The target is a CoA-binding domain-containing protein.

Target sequence: MDAAVTEDEDIERIAHTVRTIAMVGLSPNEARPAWGVARYLQSQGYRVIPVNPGHAGKSILGEVVYADLTQIPTEAGVQMVDIFRRSEAVPQIVDEALASLPALKVIWTQLGVTSESAAQKARAQGLTVIQDRCPKIEFPRFL

Starting binder: SKEVREALREIKETLREILKGFSKKQLEELKKLLDKADYEVAIDKAAELGPEYKKQLEELKEAIDELGKKFPIADAEVDEAFVEALDEVMQ

Predicted complex (target, then binder):
């Protein structure tokens, strides 16, 4: 099966079934790509929970910011983690997500961000992994 | 792209020149911070640790914002440029 076709099928399913997203690396600085992606996702009806230790306790785009994934209340029902941190940080973020988010189904890393070791760990736990992609680019193809 | 690589190289060189003024202990603290936080948090911490560099660091943040308006620089790429600058100065 063509890997590109399988990824498109995964992205389409994600776009239609995920509702609550934790975004690791979301900053209140509107010049940064993460802000624009978060704003896009909100415009499409997704809830975007910001995760950023530098802004913990503050608010970004109407949501309280958590220091890390372990601080998000489980009742928030986070289904996808979207990661804007450098590739070397991804394994620890995935470990936190797997330990802390019982509704989690998707690990998503942004453009330029990959960690094959973290992806394999997440897949072994039954998660879908999308790497080196942006939902602001991909979701409109299917919505 | 070529423009993004050139912008990142310029950001890294500016960081290297500023960070040369920091002690090894301060540089290690900034690098540890970048394990969990982004470059903006690290720049703010650097300005706290080295107040004599605060103006240069604020100007760098503004320059990064302006470059991001012109070129599609990923958040993670600036973080990585910061880590590279730290590594180079600490060697």
């Amino acid at each position: 099966m063509d890997a590109a076709v399988t990824e498109d099928e995964d992205i389409e399913r994600i776009a239609h079934t995920v509702r609550t997203i934790a975004m690791v690396g979301l900053s209140p600085n509107e010049a940064r790509p993460a802000w624009g992606v978060a704003r896009y996702l909100q415009s499409q009806g997704y809830r975007v929970i910001p995760v950023n230790p530098g802004h913990a306790g503050k608010s970004i785009l109407g949501e309280v910011v958590y220091a890390d994934l372990t601080q998000i209340p489980t009742e928030a029902g986070v289904q996808m983690v979207d990661i804007f941190r450098r590739s070397e940080a991804v394994p620890q973020i995935v470990d936190e997500a797997l330990a802390s988010l019982p509704a989690l189904k998707v690990i998503w890393t942004q453009l330029g961000v990959t960690s094959e070791s973290a992806a394999q760990k997440a897949r072994a736990q039954g998660l879908t992994v999308i790497q080196d992609r942006c939902p602001k680019i991909e979701f409109p193809r299917f919505l | 792209s070529k423009e993004v690589r050139e912008a990142l190289r310029e950001i890294k060189e500016t960081l290297r020149e500023i960070l040369k003024g920091f002690s090894k202990k301060q540089l290690e603290e900034l690098k540890k911070l970048l394990d969990k936080a982004d470059y903006e948090v690290a720049i703010d911490k650097a300005a706290e640790l080295g107040p004599e560099y605060k103006k240069q660091l604020e100007e760098l943040k503004e320059a990064i914002d302006e470059l991001g308006k012109k070129f599609p620089i990923a958040d993670a790429e600036v973080d990585e440029a910061f880590v590279e600058a730290l590594d180079e100065v600490m060697q």

Every structure and binding outcome here comes from computational prediction rather than measurement.

## Variant 1: D75→I + V83→K

Carrying D75→I + V83→K, the binder is predicted to attach far less firmly than the starting design, our first reference. Binder D75 originally forms a salt bridge with target R32, and binder V83 rests against target R86. The variant cannot be placed reliably, so its contacts are unknown. Losing a charge pair and putting lysine beside arginine could both hurt.

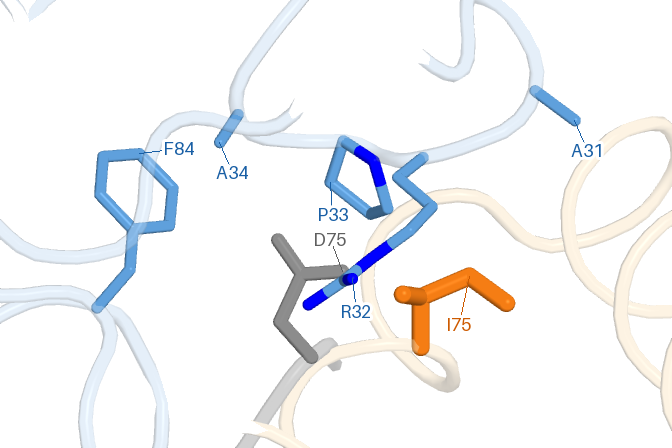
D75→I laid onto the earlier design's pose, with the old side chain gray, the new one orange, and target A31, R32, P33, A34 and F84 blue. Each close-up shows one of several predicted models, with close polar atoms joined by dashes; the text counts only contacts that most of the models share.

## Variant 2: E77→Q

For binding to the target, E77→Q is predicted to be unfavorable. Neither side chain makes a lasting target contact. Elsewhere, binder Y39 gains a hydrogen bond to target R32, while binder D38 stops packing there and binder D75 loses its bond to the backbone of target A34. Removing negative charge may matter near these target arginines, but the contacts give no direct explanation.

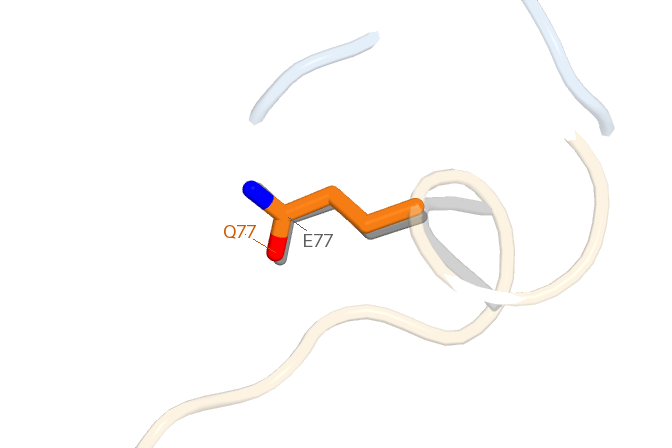
E77→Q, with no target residue close enough to be drawn.

## Variant 3: Y39→F

Y39→F is expected to make the binder neither tighter nor looser than the reference, which stays in place. Both rings lie against target R32, suggesting that the hydroxyl is dispensable here. That arginine also trades a salt bridge with binder D38 for one with binder D65, which may compensate.

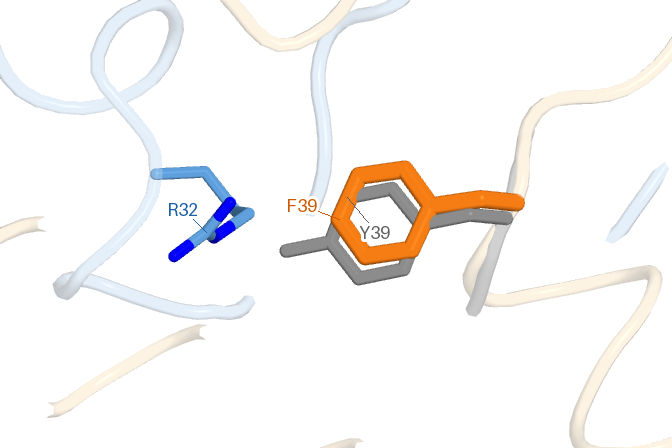
Y39→F beside target R32.

## Variant 4: K36→W + E40→Y

The binder is altered by K36→W + E40→Y, and its predicted grip loosens greatly. In the reference, binder K36 only grazes the target, whereas E40 hydrogen-bonds to target S27 and N29 and pairs with target R32. No dependable bound arrangement emerges for the variant. Losing the glutamate's polar network is a plausible cause, though the bulky tryptophan may contribute.

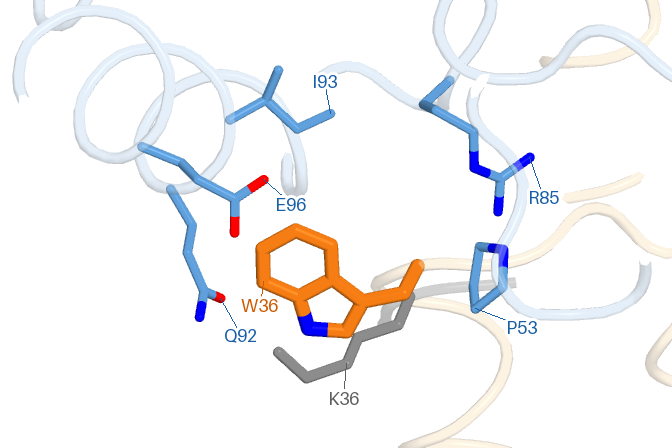
K36→W with target P53, R85, Q92, I93 and E96.

## Variant 5: L34→Y

If L34→Y is made, binding is predicted to be poorer. This position in binder helix 2 hydrogen-bonds to target R85 through its backbone. Tyrosine keeps that bond and adds packing against target R86, while binder D75 loses its bond to the backbone of target A34. An added contact need not improve the interface as a whole.

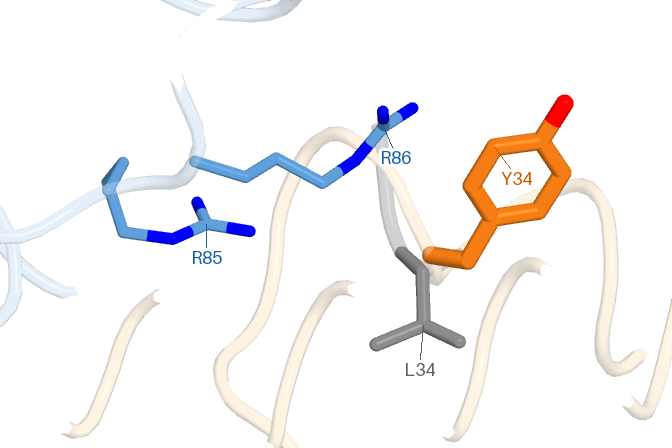
L34→Y beside target R85 and R86.

## Variant 6: K61→R + D75→W

With K61→R + D75→W, the binder is predicted to attach more firmly, and this variant becomes the reference. In helix 5, W75 gives up aspartate's salt bridge to target R32 but extends its packing from target R32 and P33 to F84, R85 and V113. Binder I73 also meets target L111. Broader nonpolar contact may help. Binder position 61 has no consistent partner before or after, but neither replacement can be credited alone.

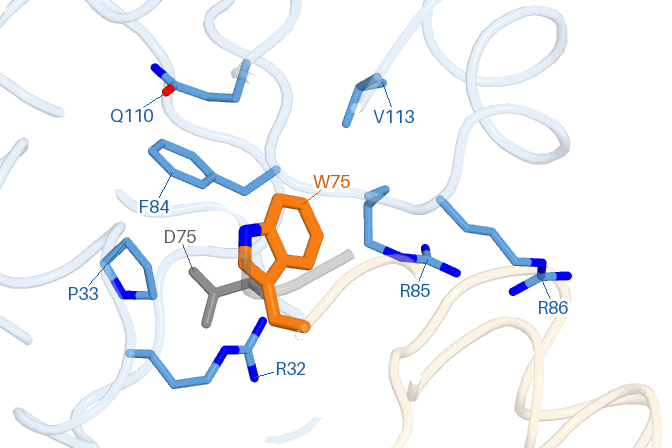
D75→W among target residues including R32, P33, F84, R85 and V113.

## Variant 7: G68→V + E80→K

The pair G68→V + E80→K is computed to be favorable, and both are carried into the new reference. Binder E80 sits near target E88, so lysine plausibly relieves a repulsion, although it makes only light contact. In helix 4, binder V68 brushes target A31, R32 and P33, where glycine has no steady contact. Binder K69 and P72 now settle against target A31 and P33, respectively. Either replacement could supply the gain.

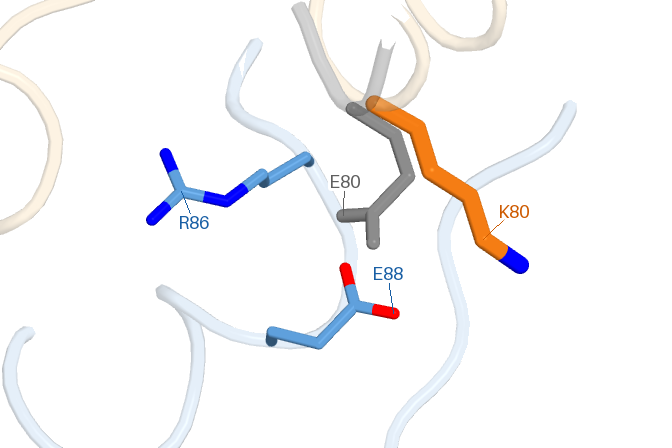
E80→K beside target R86 and E88.

## Variant 8: A37→Y + W75→E

A37→Y + W75→E is expected to give a looser binder than the reference. Binder E75 pairs with target R32 but lacks tryptophan's contacts with target F84, R85 and V113. In a binder loop, Y37 reaches target P53 and G54, while binder V41 loses that glycine and binder L34 loses its bond to target R85. The new ring may displace its neighbors, or glutamate may fit poorly.

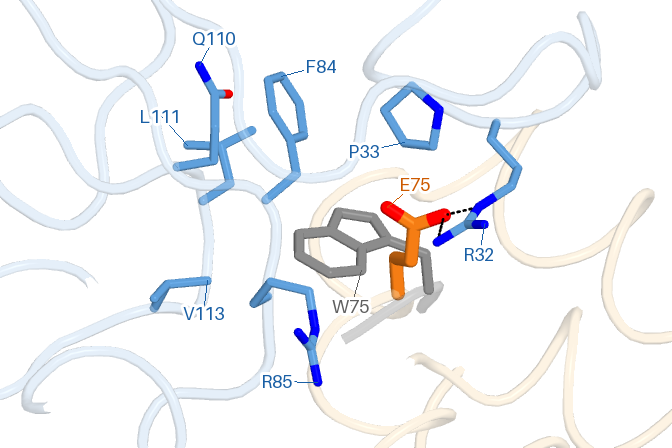
W75→E with target residues including R32, P33, F84, R85 and V113.

## Variant 9: I73→V + A76→E

After I73→V + A76→E, the binder's modelled grip stays about as it was, and neither replacement is kept. The shorter V73 retains little of isoleucine's contact with target L111 and G112. Binder E76 gains hydrogen bonds to target S87 but approaches the like-charged target E88, and binder D79 loses its salt bridge to target R85. Gains and losses may cancel.

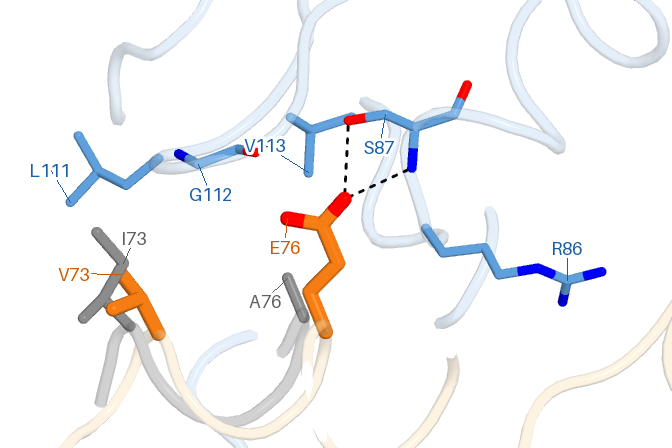
I73→V + A76→E with target R86, S87, L111, G112 and V113.

## Variant 10: L34→N + I73→V

If L34→N + I73→V is made, binding is expected to be far poorer. The backbone of binder L34 bonds to target R85 and R86 in the reference; N34 holds neither, and binder A37 also loses its backbone bond to R85. Binder V73 still meets target L111. Since that valine is tolerated in variant 9, suspicion falls on asparagine, which may support this end of helix 2 less well than leucine.

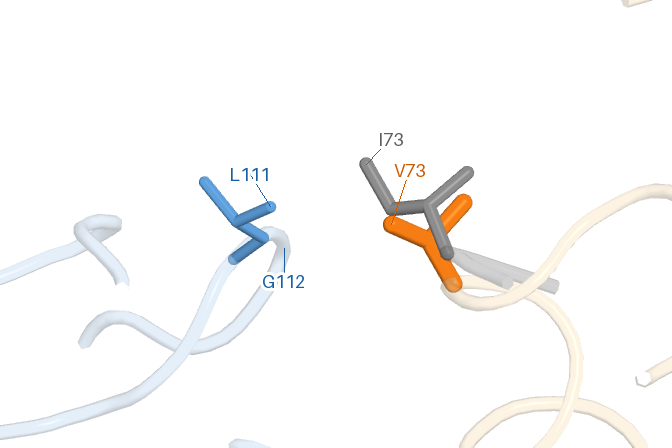
I73→V beside target L111 and G112.

## Variant 11: W75→D

Carrying W75→D, the binder is predicted to hold the target more firmly and becomes the reference. The restored aspartate forms a salt bridge with target R32 and keeps contact with target P33. Binder D38, V68 and D79 gain contacts with target R85, R32 and R86, respectively. In this background, a short acid apparently serves better than a broad ring, which cautions against attributing variant 6 to tryptophan alone.

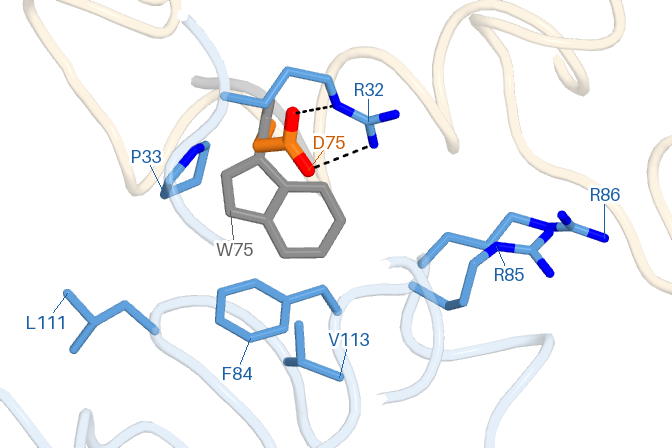
W75→D among target residues including R32, P33, F84, R85 and V113.

## Variant 12: V68→I + K69→S

Against this target, V68→I + K69→S is modelled as unfavorable. The larger I68 touches target A31 as well as R32, but S69 keeps little of lysine's packing against A31. Farther away, binder K36 loses a salt bridge to target D68, and binder D38 stops packing against target R85. Reshaping helix 4 may shift how the whole binder sits.

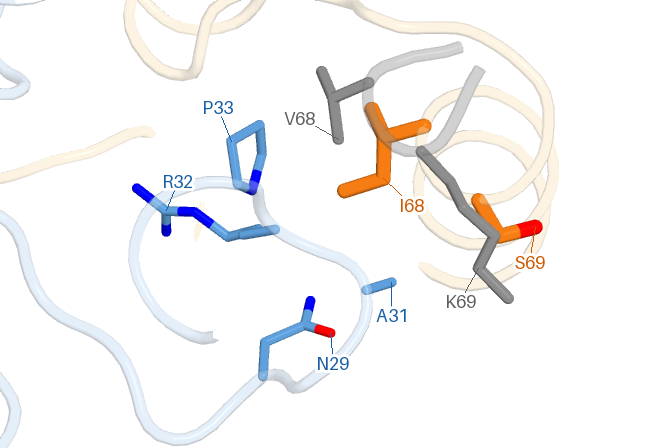
V68→I + K69→S with target N29, A31, R32 and P33.

## Variant 13: D65→W + D79→E

Relative to the reference, D65→W + D79→E makes a looser binder in the prediction. W65 lies across target N29, A31 and R32 but lacks aspartate's hydrogen bond to N29, and binder E40 loses its own bond to that residue. Binder E79 preserves the salt bridges to target R85 and R86. This points toward position 65, without clearing the longer acid at 79.

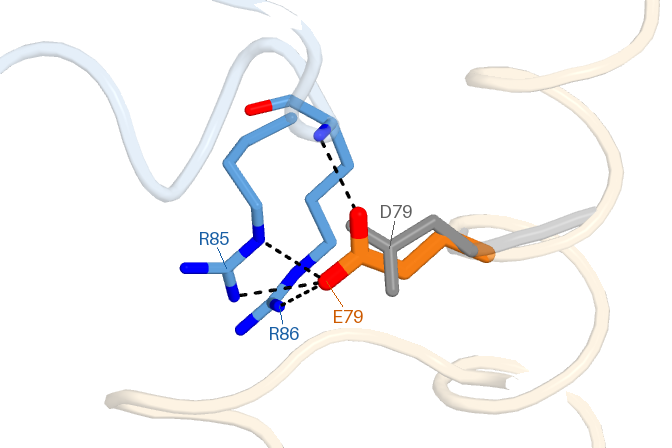
D79→E beside target R85 and R86.

## Variant 14: E40→D + K80→M

Altering the binder by E40→D + K80→M sharply loosens its predicted grip. D40 still engages target N29 and R32 but loses the hydrogen bond to target S27, plausibly because it is one carbon shorter. M80 rests against target R86 and cannot replace the salt bridge that the reference's K80 now makes with target E88. Binder L34 and A37 also lose their backbone bonds to target R85.

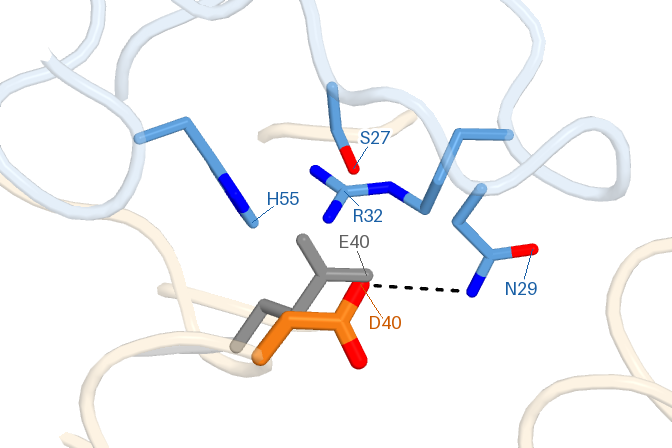
E40→D with target S27, N29, R32 and H55.

## Variant 15: V83→E

With V83→E in place, binding is expected to be poorer. The glutamate in helix 5 keeps valine's contact with target R86 and adds a salt bridge to it, but also sits near target E88. Binder K36 loses its links to target D68 and R85. Repulsion and these losses may outweigh the new charge pair.

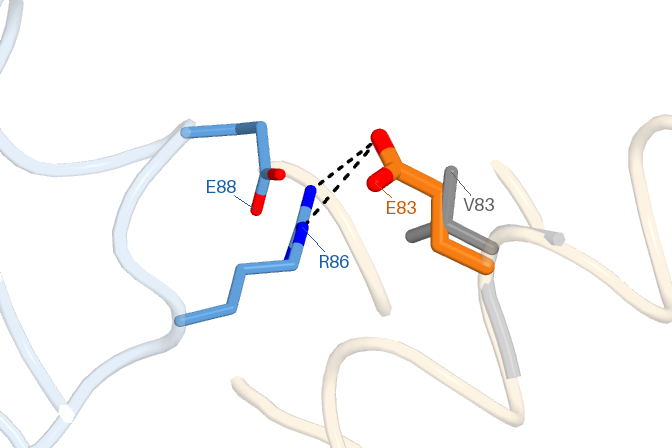
V83→E beside target R86 and E88.

## Variant 16: D65→L + K80→D

Bearing D65→L + K80→D, the binder is predicted to attach far less firmly. Like tryptophan, L65 exchanges a hydrogen bond to target N29 for wider packing. Binder position 80 switches its salt bridge from target E88 to R86, while binder D79 loses both its salt bridge and its hydrogen bond to R86. The adjacent aspartates may compete for one arginine, though either replacement could drive the decline.

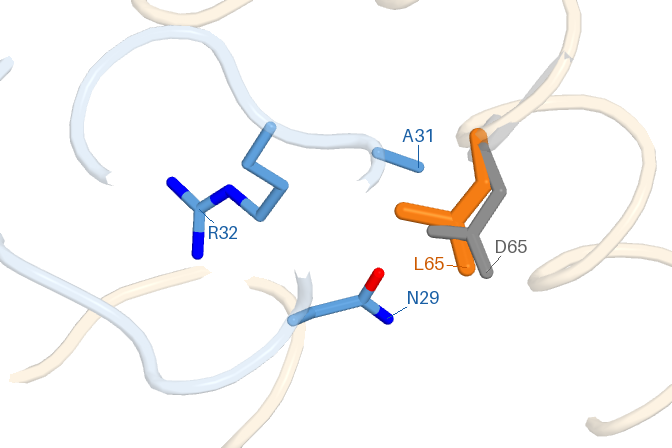
D65→L with target N29, A31 and R32.

## The final design and what the target favors

The best design is variant 11, predicted to bind far better than the start, with a confidently modelled interface. It carries K61→R + G68→V + E80→K, with position 75 back at aspartate.

Final binder: SKEVREALREIKETLREILKGFSKKQLEELKKLLDKADYEVAIDKAAELGPEYKKQLEELREAIDELVKKFPIADAEVDKAFVEALDEVMQ

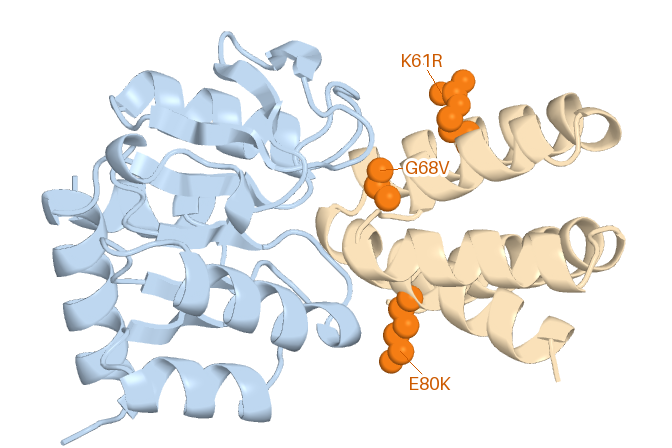
The final complex, with the target pale blue, the binder pale orange and the side chains that differ from the start as orange spheres.

The predictions favor a binder that holds two arginine-bearing target loops with well-placed acids. At the loop spanning target S27 to P33, binder D38, E40 and D75 pair with R32, while binder E40 and D65 supply hydrogen bonds. Around them sit an aromatic ring at binder position 39, either tyrosine or phenylalanine, a compact valine at 68, and the packing side chains of K69 and P72. Nearby, binder I73 provides nonpolar contact with target L111.

At the loop bearing target R85 and R86, the predictions favor an acid at binder position 79 and intact backbone bonds from binder 34, 36 and 37, with leucine at 34. Near target E88, they favor lysine at binder 80 and nonpolar valine at 83.

They disfavor acids at binder 80 or 83, neutralizing binder E77, and designs that shorten E40 or trade the polar groups at 40 and 65 for bulk. Several of these preferences rest on paired replacements and so remain tentative for any single position.